A strand at the edge of a protein poses a mixed chemical problem: its backbone needs precisely placed hydrogen-bond partners, while the side chains around it alternate between hydrocarbon and charge. Such a strand, with a helix alongside, formed the site on a Rhabditida D-isomer specific 2-hydroxyacid dehydrogenase catalytic domain protein. The binder was a nanobody, and both chains are numbered sequentially. All structures were computed, and every verdict on binding rests on those models rather than on measurement.

Target sequence: MMRIFATSSVHRLFTSSGNYDLTMKIGKVLIADDIEKECVDLLHSNGIEVTVKTRQSKDELKVSLADHDAVIVRSATKITSELIGAGAAGRLKLIGRAGTGVDNIDVEAATANRVLVMNTPR

Starting nanobody: QVQLQESGGGLVQAGGSLRLSCAASGSVFILLIMGWYRQAPGKEREQVAGITYNGSTNYADSVKGRFTISRDNDTVYLQMNSLKPEDTAVYYCAASLTYSPSGNTPIDYWGQGTQVTVSS

Structure prediction before any mutation:
């Protein structure tokens, strides 16, 4: 079950009646931490372009976050307010945490930048 | 960073065979696409063969049935059979961190290249 933590922009998308078009489209996903290959298969099978870059420096991560609609992390990648700002100035709309909790993600900064934060409790 | 090292090039007579190898090293755990490109003198670099992390393959029409790409983790191989003088080129190993449904995958890493020369 995914939990939504940063909701201001997404609230309008998910609370819309049948008369609204959803504007959040995820076509490019960055996987920034170690993953199971099945995740890549699932994303690709749904028409999503997947890029895997782990252990990036802060400067590298700024660039890659801006170039993707969503990023998937576990606990090793810290998503600070600076990183969220850089990503949101580009394409970034969604931060997904594979696992419980979101203590490595600045949820307040994500909300301020209209970036959704989700996790997968396990 | 990922570094690609080719081996197995050389001189061979037409009709012969060569096996190219390319080993990737570095901190990246998953190279989603690996493959081989070639560049003959006076020509543009062209894709020869590609293979995904899950084993799916593709080939240029000019090599289908003669060349076989295979992969063991981060090592990729190209078995080249029935070689022709037209196959003479520098062969480059390539790898990508991106797996695109469109098939237009940017190449993130290139090897130094290995010369293959096929004499008539």
């Amino acid at each position: 079950m995914m939990r939504i933590f940063a909701t201001s922009s997404v609230h309008r998308l998910f609370t819309s009646s049948g008369n609204y078009d959803l504007t959040m489209k995820i076509g490019k996903v960055l996987i920034a931490d170690d993953i199971e290959k099945e995740c890549v298969d699932l994303l690709h099978s749904n028409g999503i372009e997947v890029t895997v870059k782990t252990r990036q420096s802060k400067d590298e991560l700024k660039v890659s976050l801006a170039d993707h609609d969503a990023v998937i992390v576990r606990s090793a990648t810290k998503i600070t307010s600076e990183l969220i700002g850089a990503g949101a100035a580009g394409r970034l709309k969604l931060i997904g945490r594979a696992g419980t909790g979101v203590d490595n993600i600045d949820v307040e900064a994500a909300t301020a930048n209209r970036v959704l934060v989700m996790n997968t409790p396990r | 960073q990922v570094q690609l090292q080719e081996s197995g090039g050389g001189l061979v007579q037409a009709g012969g065979s060569l096996r190219l190898s390319c080993a990737a090293s570095g901190s990246v755990f998953i190279l989603l696409i690996m493959g081989w490109y070639r560049q003959a003198p006076g020509k543009e670099r062209e894709q020869v063969a590609g293979i995904t992390y899950n084993g799916s393959t593709n080939y240029a029409d000019s090599v289908k049935g003669r060349f076989t790409i295979s992969r063991d983790n981060d090592t990729v191989y190209l078995q080249m059979n029935s070689l022709k003088p037209e196959d003479t080129a520098v062969y480059y190993c390539a790898a990508s961190l991106t797996y695109s449904p469109s098939g237009n995958t940017p190449i993130d890493y290139w090897g130094q290249g290995t010369q293959v020369t096929v004499s008539s």

At the outset, the binder's CDR3 loop paired its backbone with target Val50 and Val52. CDR2 met target Asp41 on the helix, and CDR1 supplied hydrophobic contacts. Each trial was built on and compared with the best design so far, called the reference.

The first trial, p.Leu32Pro/p.Asn104Gly, made predicted binding far weaker. Binder Leu32 in CDR1 had rested against target Val40, Val50 and Val52, whereas Asn104 in CDR3 had no consistent contact. The variant could not be placed reliably. Proline may have distorted the loop and left the valines uncovered, but the flexible glycine could also have been responsible.

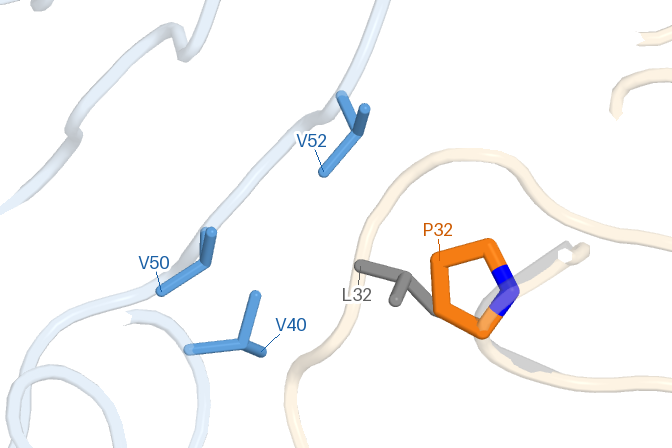
The p.Leu32Pro change is overlaid on the earlier pose near target Val40, Val50 and Val52, with the old side chain gray, the new one orange and target residues blue. Throughout, dashed lines are the polar contacts of just the one model drawn; only those that persist from model to model count as bonds in the text.

With p.Ser100Thr/p.Asn104Gly, the design came out far behind in the prediction. Binder Ser100 in CDR3 had hydrogen-bonded to target Glu49, and again no dependable pose emerged. Threonine keeps a hydroxyl, so its extra methyl might have crowded the site. However, both trials so far included Gly104, which left the cause open.

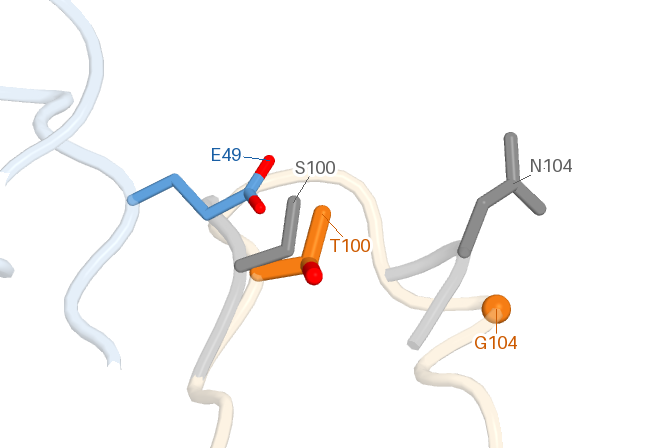
The p.Ser100Thr/p.Asn104Gly changes are shown with target Glu49.

The change p.Phe29Arg was predicted to improve binding. In CDR1, phenylalanine had lain against target Asp34. Arginine instead lay along target Lys53, hydrogen-bonded to the backbone of Thr54 and Arg55, and formed a salt bridge with Glu60. Binder Val28 gained a backbone hydrogen bond to target Arg55, while binder Leu32 lost touch with target Val50. The new polar bonds apparently outweighed the nearby positive charge of Lys53, and this design became the reference.

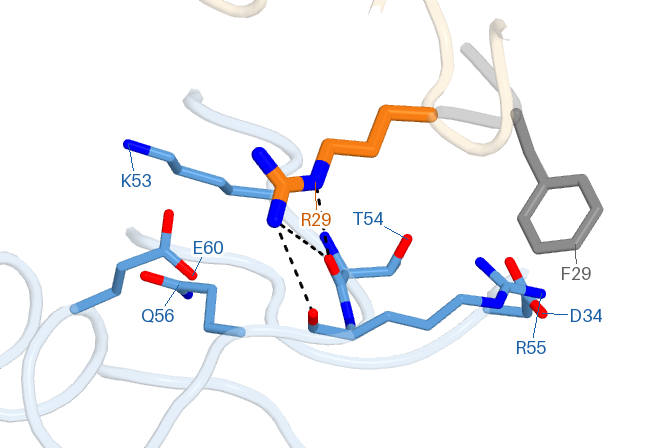
The p.Phe29Arg change is shown with target Asp34, Lys53, Thr54, Arg55 and Glu60.

Predicted binding was much weaker after p.Val28Thr/p.Ser100Ile. Binder Val28 had leaned on target Arg55, and binder Ser100 had bonded to target Glu49. Isoleucine has no hydroxyl to offer a carboxylate, a plausible penalty, but without a trustworthy pose neither change could be singled out.

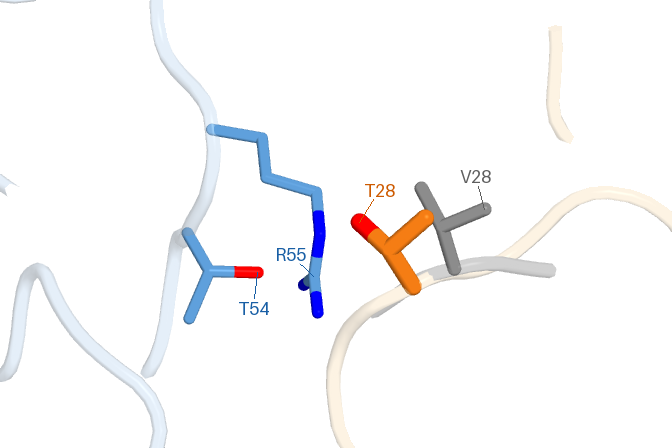
The p.Val28Thr change is overlaid on the earlier pose beside target Thr54 and Arg55.

On its own, p.Pro101Thr was predicted to impair binding severely. This CDR3 proline had fitted against target His44, Gly47, Ile48 and Glu49. The pose shifted, with threonine touching His44 and bonding to the Val50 backbone, while binder Tyr99 paired with target Val52. Binder Arg29 and Ile30 lost packing contacts. Proline's rigid ring, which lacks a backbone hydrogen-bond donor, probably helped hold the original strand alignment.

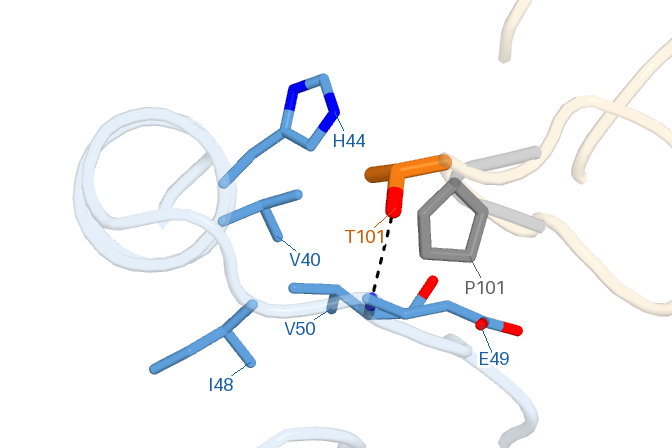
The p.Pro101Thr change is shown near target His44, Ile48, Glu49 and Val50, with the old binder overlaid on the new pose.

Predicted binding was essentially unchanged by p.Tyr99Leu. Like tyrosine, leucine in this CDR3 position touched target His44 and paired with the Val50 backbone. Binder Tyr53 gained a bond to the backbone of target Lys37, and binder Pro101 left target His44. The aromatic ring seemed dispensable, but the reference stayed as it was.

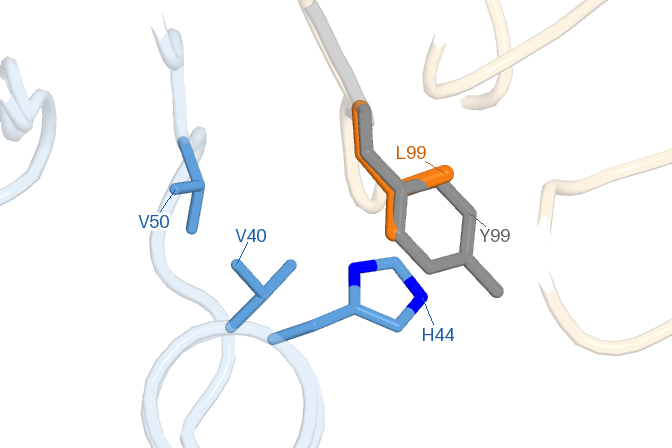
The p.Tyr99Leu change is shown with target Val40, His44 and Val50.

The pair p.Ile30Thr/p.Ser100Phe fell far behind in the prediction and yielded no credible pose. Binder Ile30 in CDR1 had contacted target Lys37 and Val52, and threonine offered less hydrocarbon there. Phenylalanine could not reproduce serine's bond to target Glu49. Either loss might have been decisive.

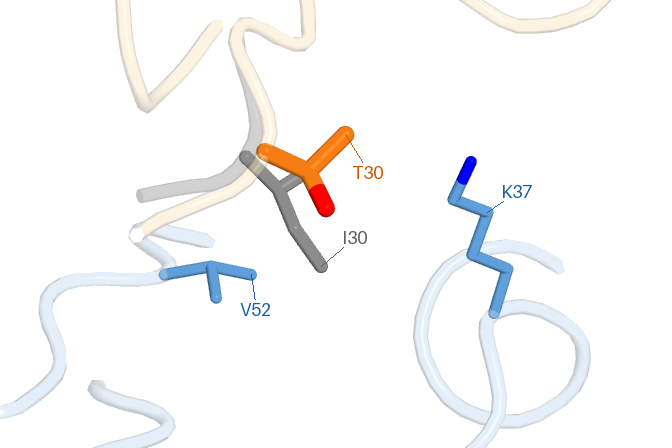
The p.Ile30Thr change is overlaid on the earlier pose near target Lys37 and Val52.

Next, p.Val28Asp/p.Tyr99Ile gave stronger predicted binding. Binder Ile99 preserved the contacts with target His44 and Val50, while binder Asp28 only grazed target Arg55. Binder Ile30 lost its packing, and binder Asn54 its bond to target Asp41, so the contacts did not explain the gain. An acid near Arg55 could have helped, as could isoleucine's preference for strand geometry. Both changes entered the reference.

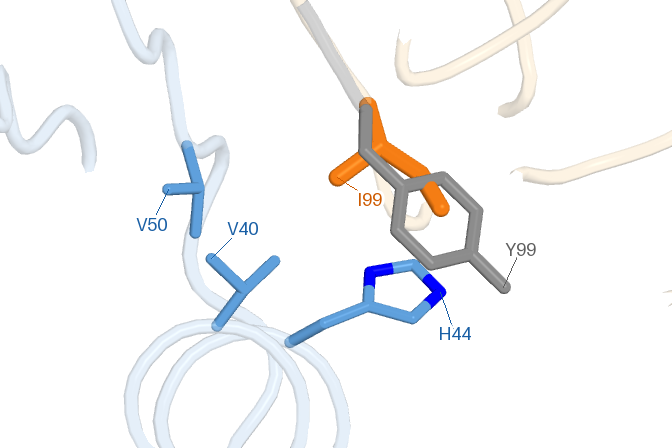
The p.Tyr99Ile change is shown with target Val40, His44 and Val50.

For p.Arg29Tyr/p.Tyr53Arg, predicted binding was far weaker. Binder Tyr29 lay against target Lys53 and Thr54 but lacked arginine's backbone bond and Glu60 salt bridge. In CDR2, Tyr53 had covered target Lys37, Val40 and Asp41 and hydrogen-bonded to the last of these, whereas arginine merely brushed Lys37. Two anchors seemed to have loosened together.

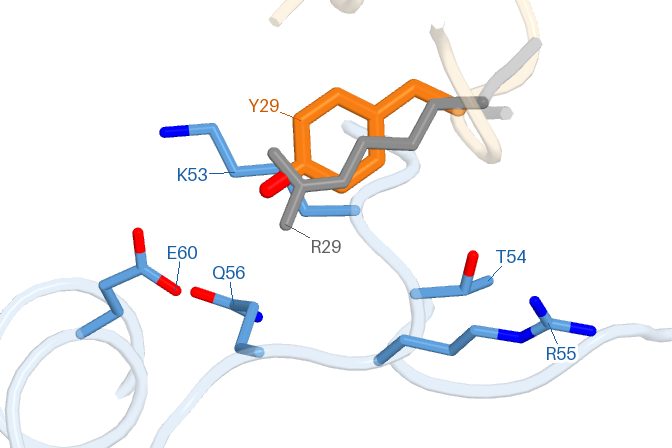
The p.Arg29Tyr change is shown with target Lys53, Thr54, Arg55 and Glu60.

The single change p.Ile30Tyr was predicted to impair binding. In the reference, isoleucine scarcely reached target Val52, while tyrosine touched Val52 and Thr54 and hydrogen-bonded to Asp34. However, binder Arg29 lost its hold on target Lys53 and the Thr54 backbone. The larger ring appeared to gain its contacts at the expense of a more valuable neighbor.

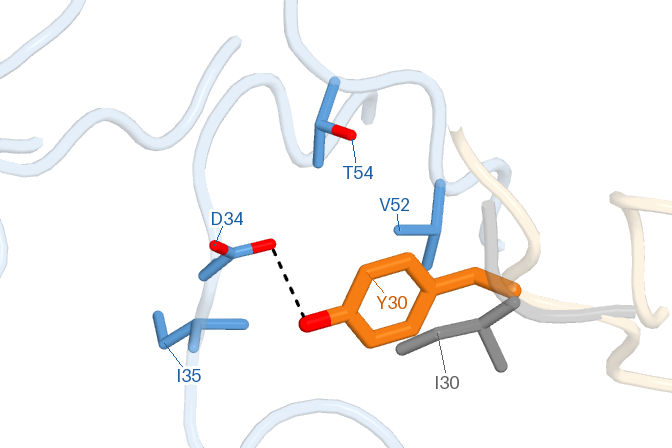
The p.Ile30Tyr change is shown with target Asp34, Val52 and Thr54.

The prediction put p.Arg29His/p.Tyr53Thr far behind. Binder His29 still touched target Lys53 and bonded to the Thr54 backbone, but made no salt bridge with Glu60. Binder Thr53, probably too short to reach the helix, kept none of tyrosine's contacts. Binder Ser100 also lost its bond to target Glu49, and the blame could not be apportioned.

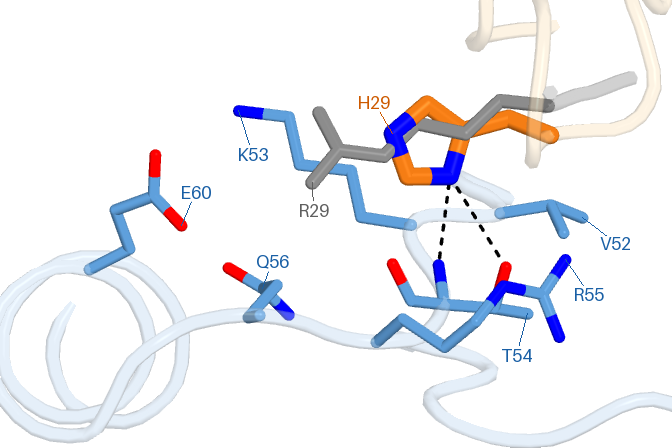
The p.Arg29His change is shown with target Lys53, Thr54, Arg55 and Glu60.

With p.Ile33Val/p.Asn54Arg, the design came out ahead in the prediction. Position 33 in CDR1 had no lasting target contact before or after. In CDR2, Asn54 had hardly reached target Asp41, but the longer, positively charged arginine formed a salt bridge with it. Binder Ile30 also regained target Lys37. The salt bridge was the likelier source of the gain, though it was never tested alone, and both changes were carried forward.

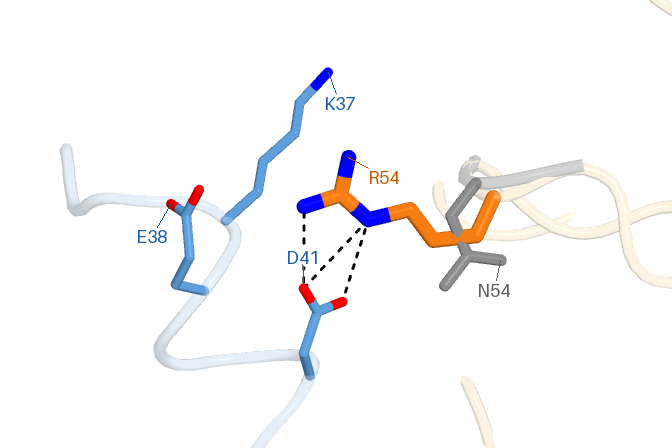
The p.Asn54Arg change is shown with target Lys37, Glu38 and Asp41.

Predicted binding became much weaker with p.Thr98Ser/p.Pro101Met, which left the pose uncertain. Binder Thr98 in CDR3 had touched target Glu49 and hydrogen-bonded to Thr51, while binder Pro101 had sat against target Gly47, Ile48 and Glu49. Losing the proline ring again fitted a structural role for it, although the missing threonine methyl may also have mattered.

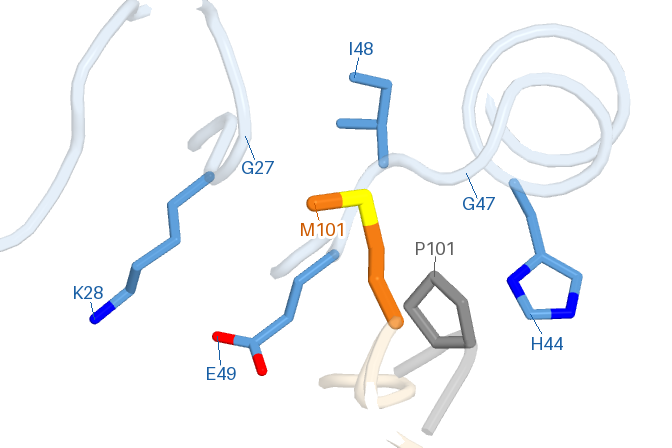
The p.Pro101Met change is overlaid on the earlier pose near target His44, Gly47, Ile48 and Glu49.

The combination p.Asp28Ser/p.Leu97Asn was predicted to impair binding. In the current reference, binder Asp28 had a salt bridge and a backbone bond with target Arg55, a residue that serine only skimmed. Binder Arg29 lost its backbone bonds too. In CDR3, Asn97 retained leucine's contacts with target Val52 and Lys53, so the damage seemed to lie in CDR1, although neither change was isolated.

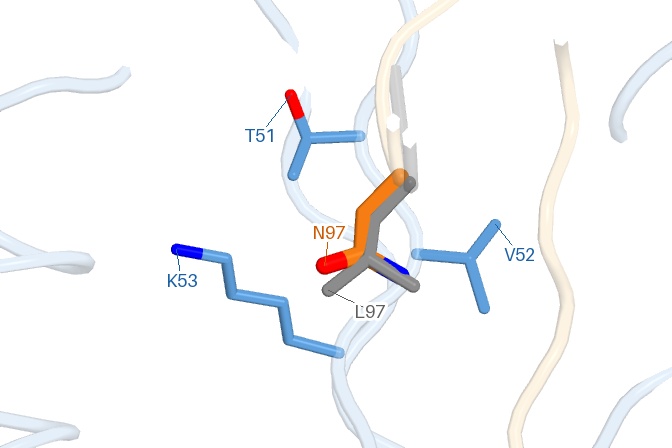
The p.Leu97Asn change is shown with target Thr51, Val52 and Lys53.

Applied alone, p.Arg29Tyr weakened predicted binding. Tyrosine touched target Lys53 and Thr54 but lost arginine's bonds to the Thr54 and Arg55 backbone, and binder Asp28 lost its salt bridge. Arginine's hydrogen bonds thus appeared to steady this part of CDR1. The drop was smaller than with p.Arg29Tyr/p.Tyr53Arg, suggesting that Tyr53 mattered too, although the references differed.

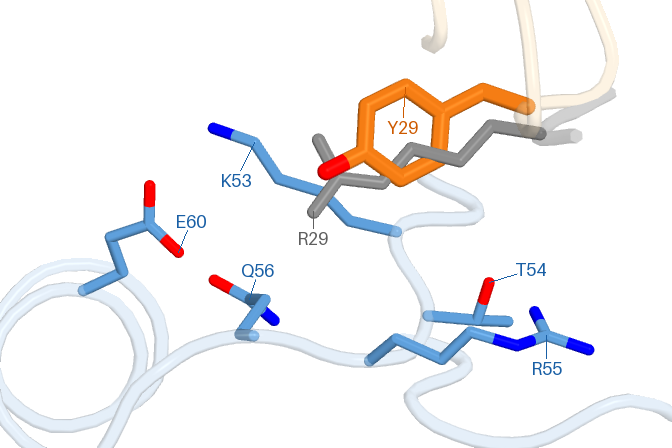
The p.Arg29Tyr change is shown with target Lys53, Thr54, Arg55 and Glu60.

The best design overall carried p.Val28Asp/p.Phe29Arg/p.Ile33Val/p.Asn54Arg/p.Tyr99Ile. Its interface was modelled with confidence, and its predicted binding was far stronger than at the start.

Final nanobody: QVQLQESGGGLVQAGGSLRLSCAASGSDRILLVMGWYRQAPGKEREQVAGITYRGSTNYADSVKGRFTISRDNDTVYLQMNSLKPEDTAVYYCAASLTISPSGNTPIDYWGQGTQVTVSS

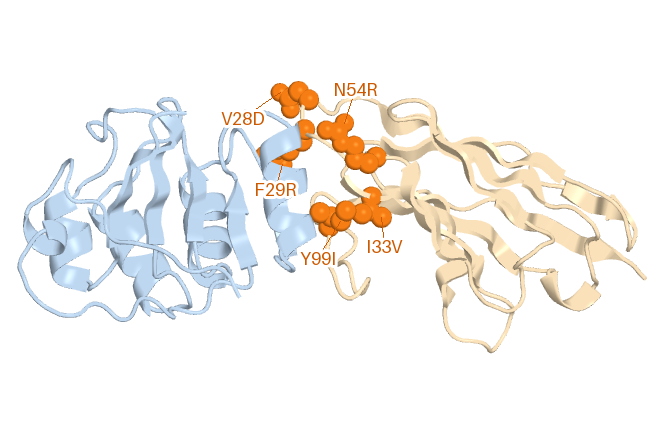
The whole final complex is shown with the target pale blue, the binder pale orange and the side chains that differ from the start as orange spheres.

Along the target strand, the predictions favored backbone pairing from binder positions 97 and 99, with aliphatic side chains sufficient at 99 and proline at 101. They also favored keeping the hydroxyls of binder Thr98 and Ser100 facing target Thr51 and Glu49, though neither was tested alone. At the helix, the preferred design placed Leu32 on the target's valines and offered both Tyr53 and Arg54 to target Asp41. At the loop beyond the strand, it used Arg29 to bond to the target backbone and Asp28 to complement target Arg55. The predictions argued against aromatic residues at binder position 29, a bulky ring at 30 and loss of Pro101, and more tentatively against replacing Tyr53 or Ser100.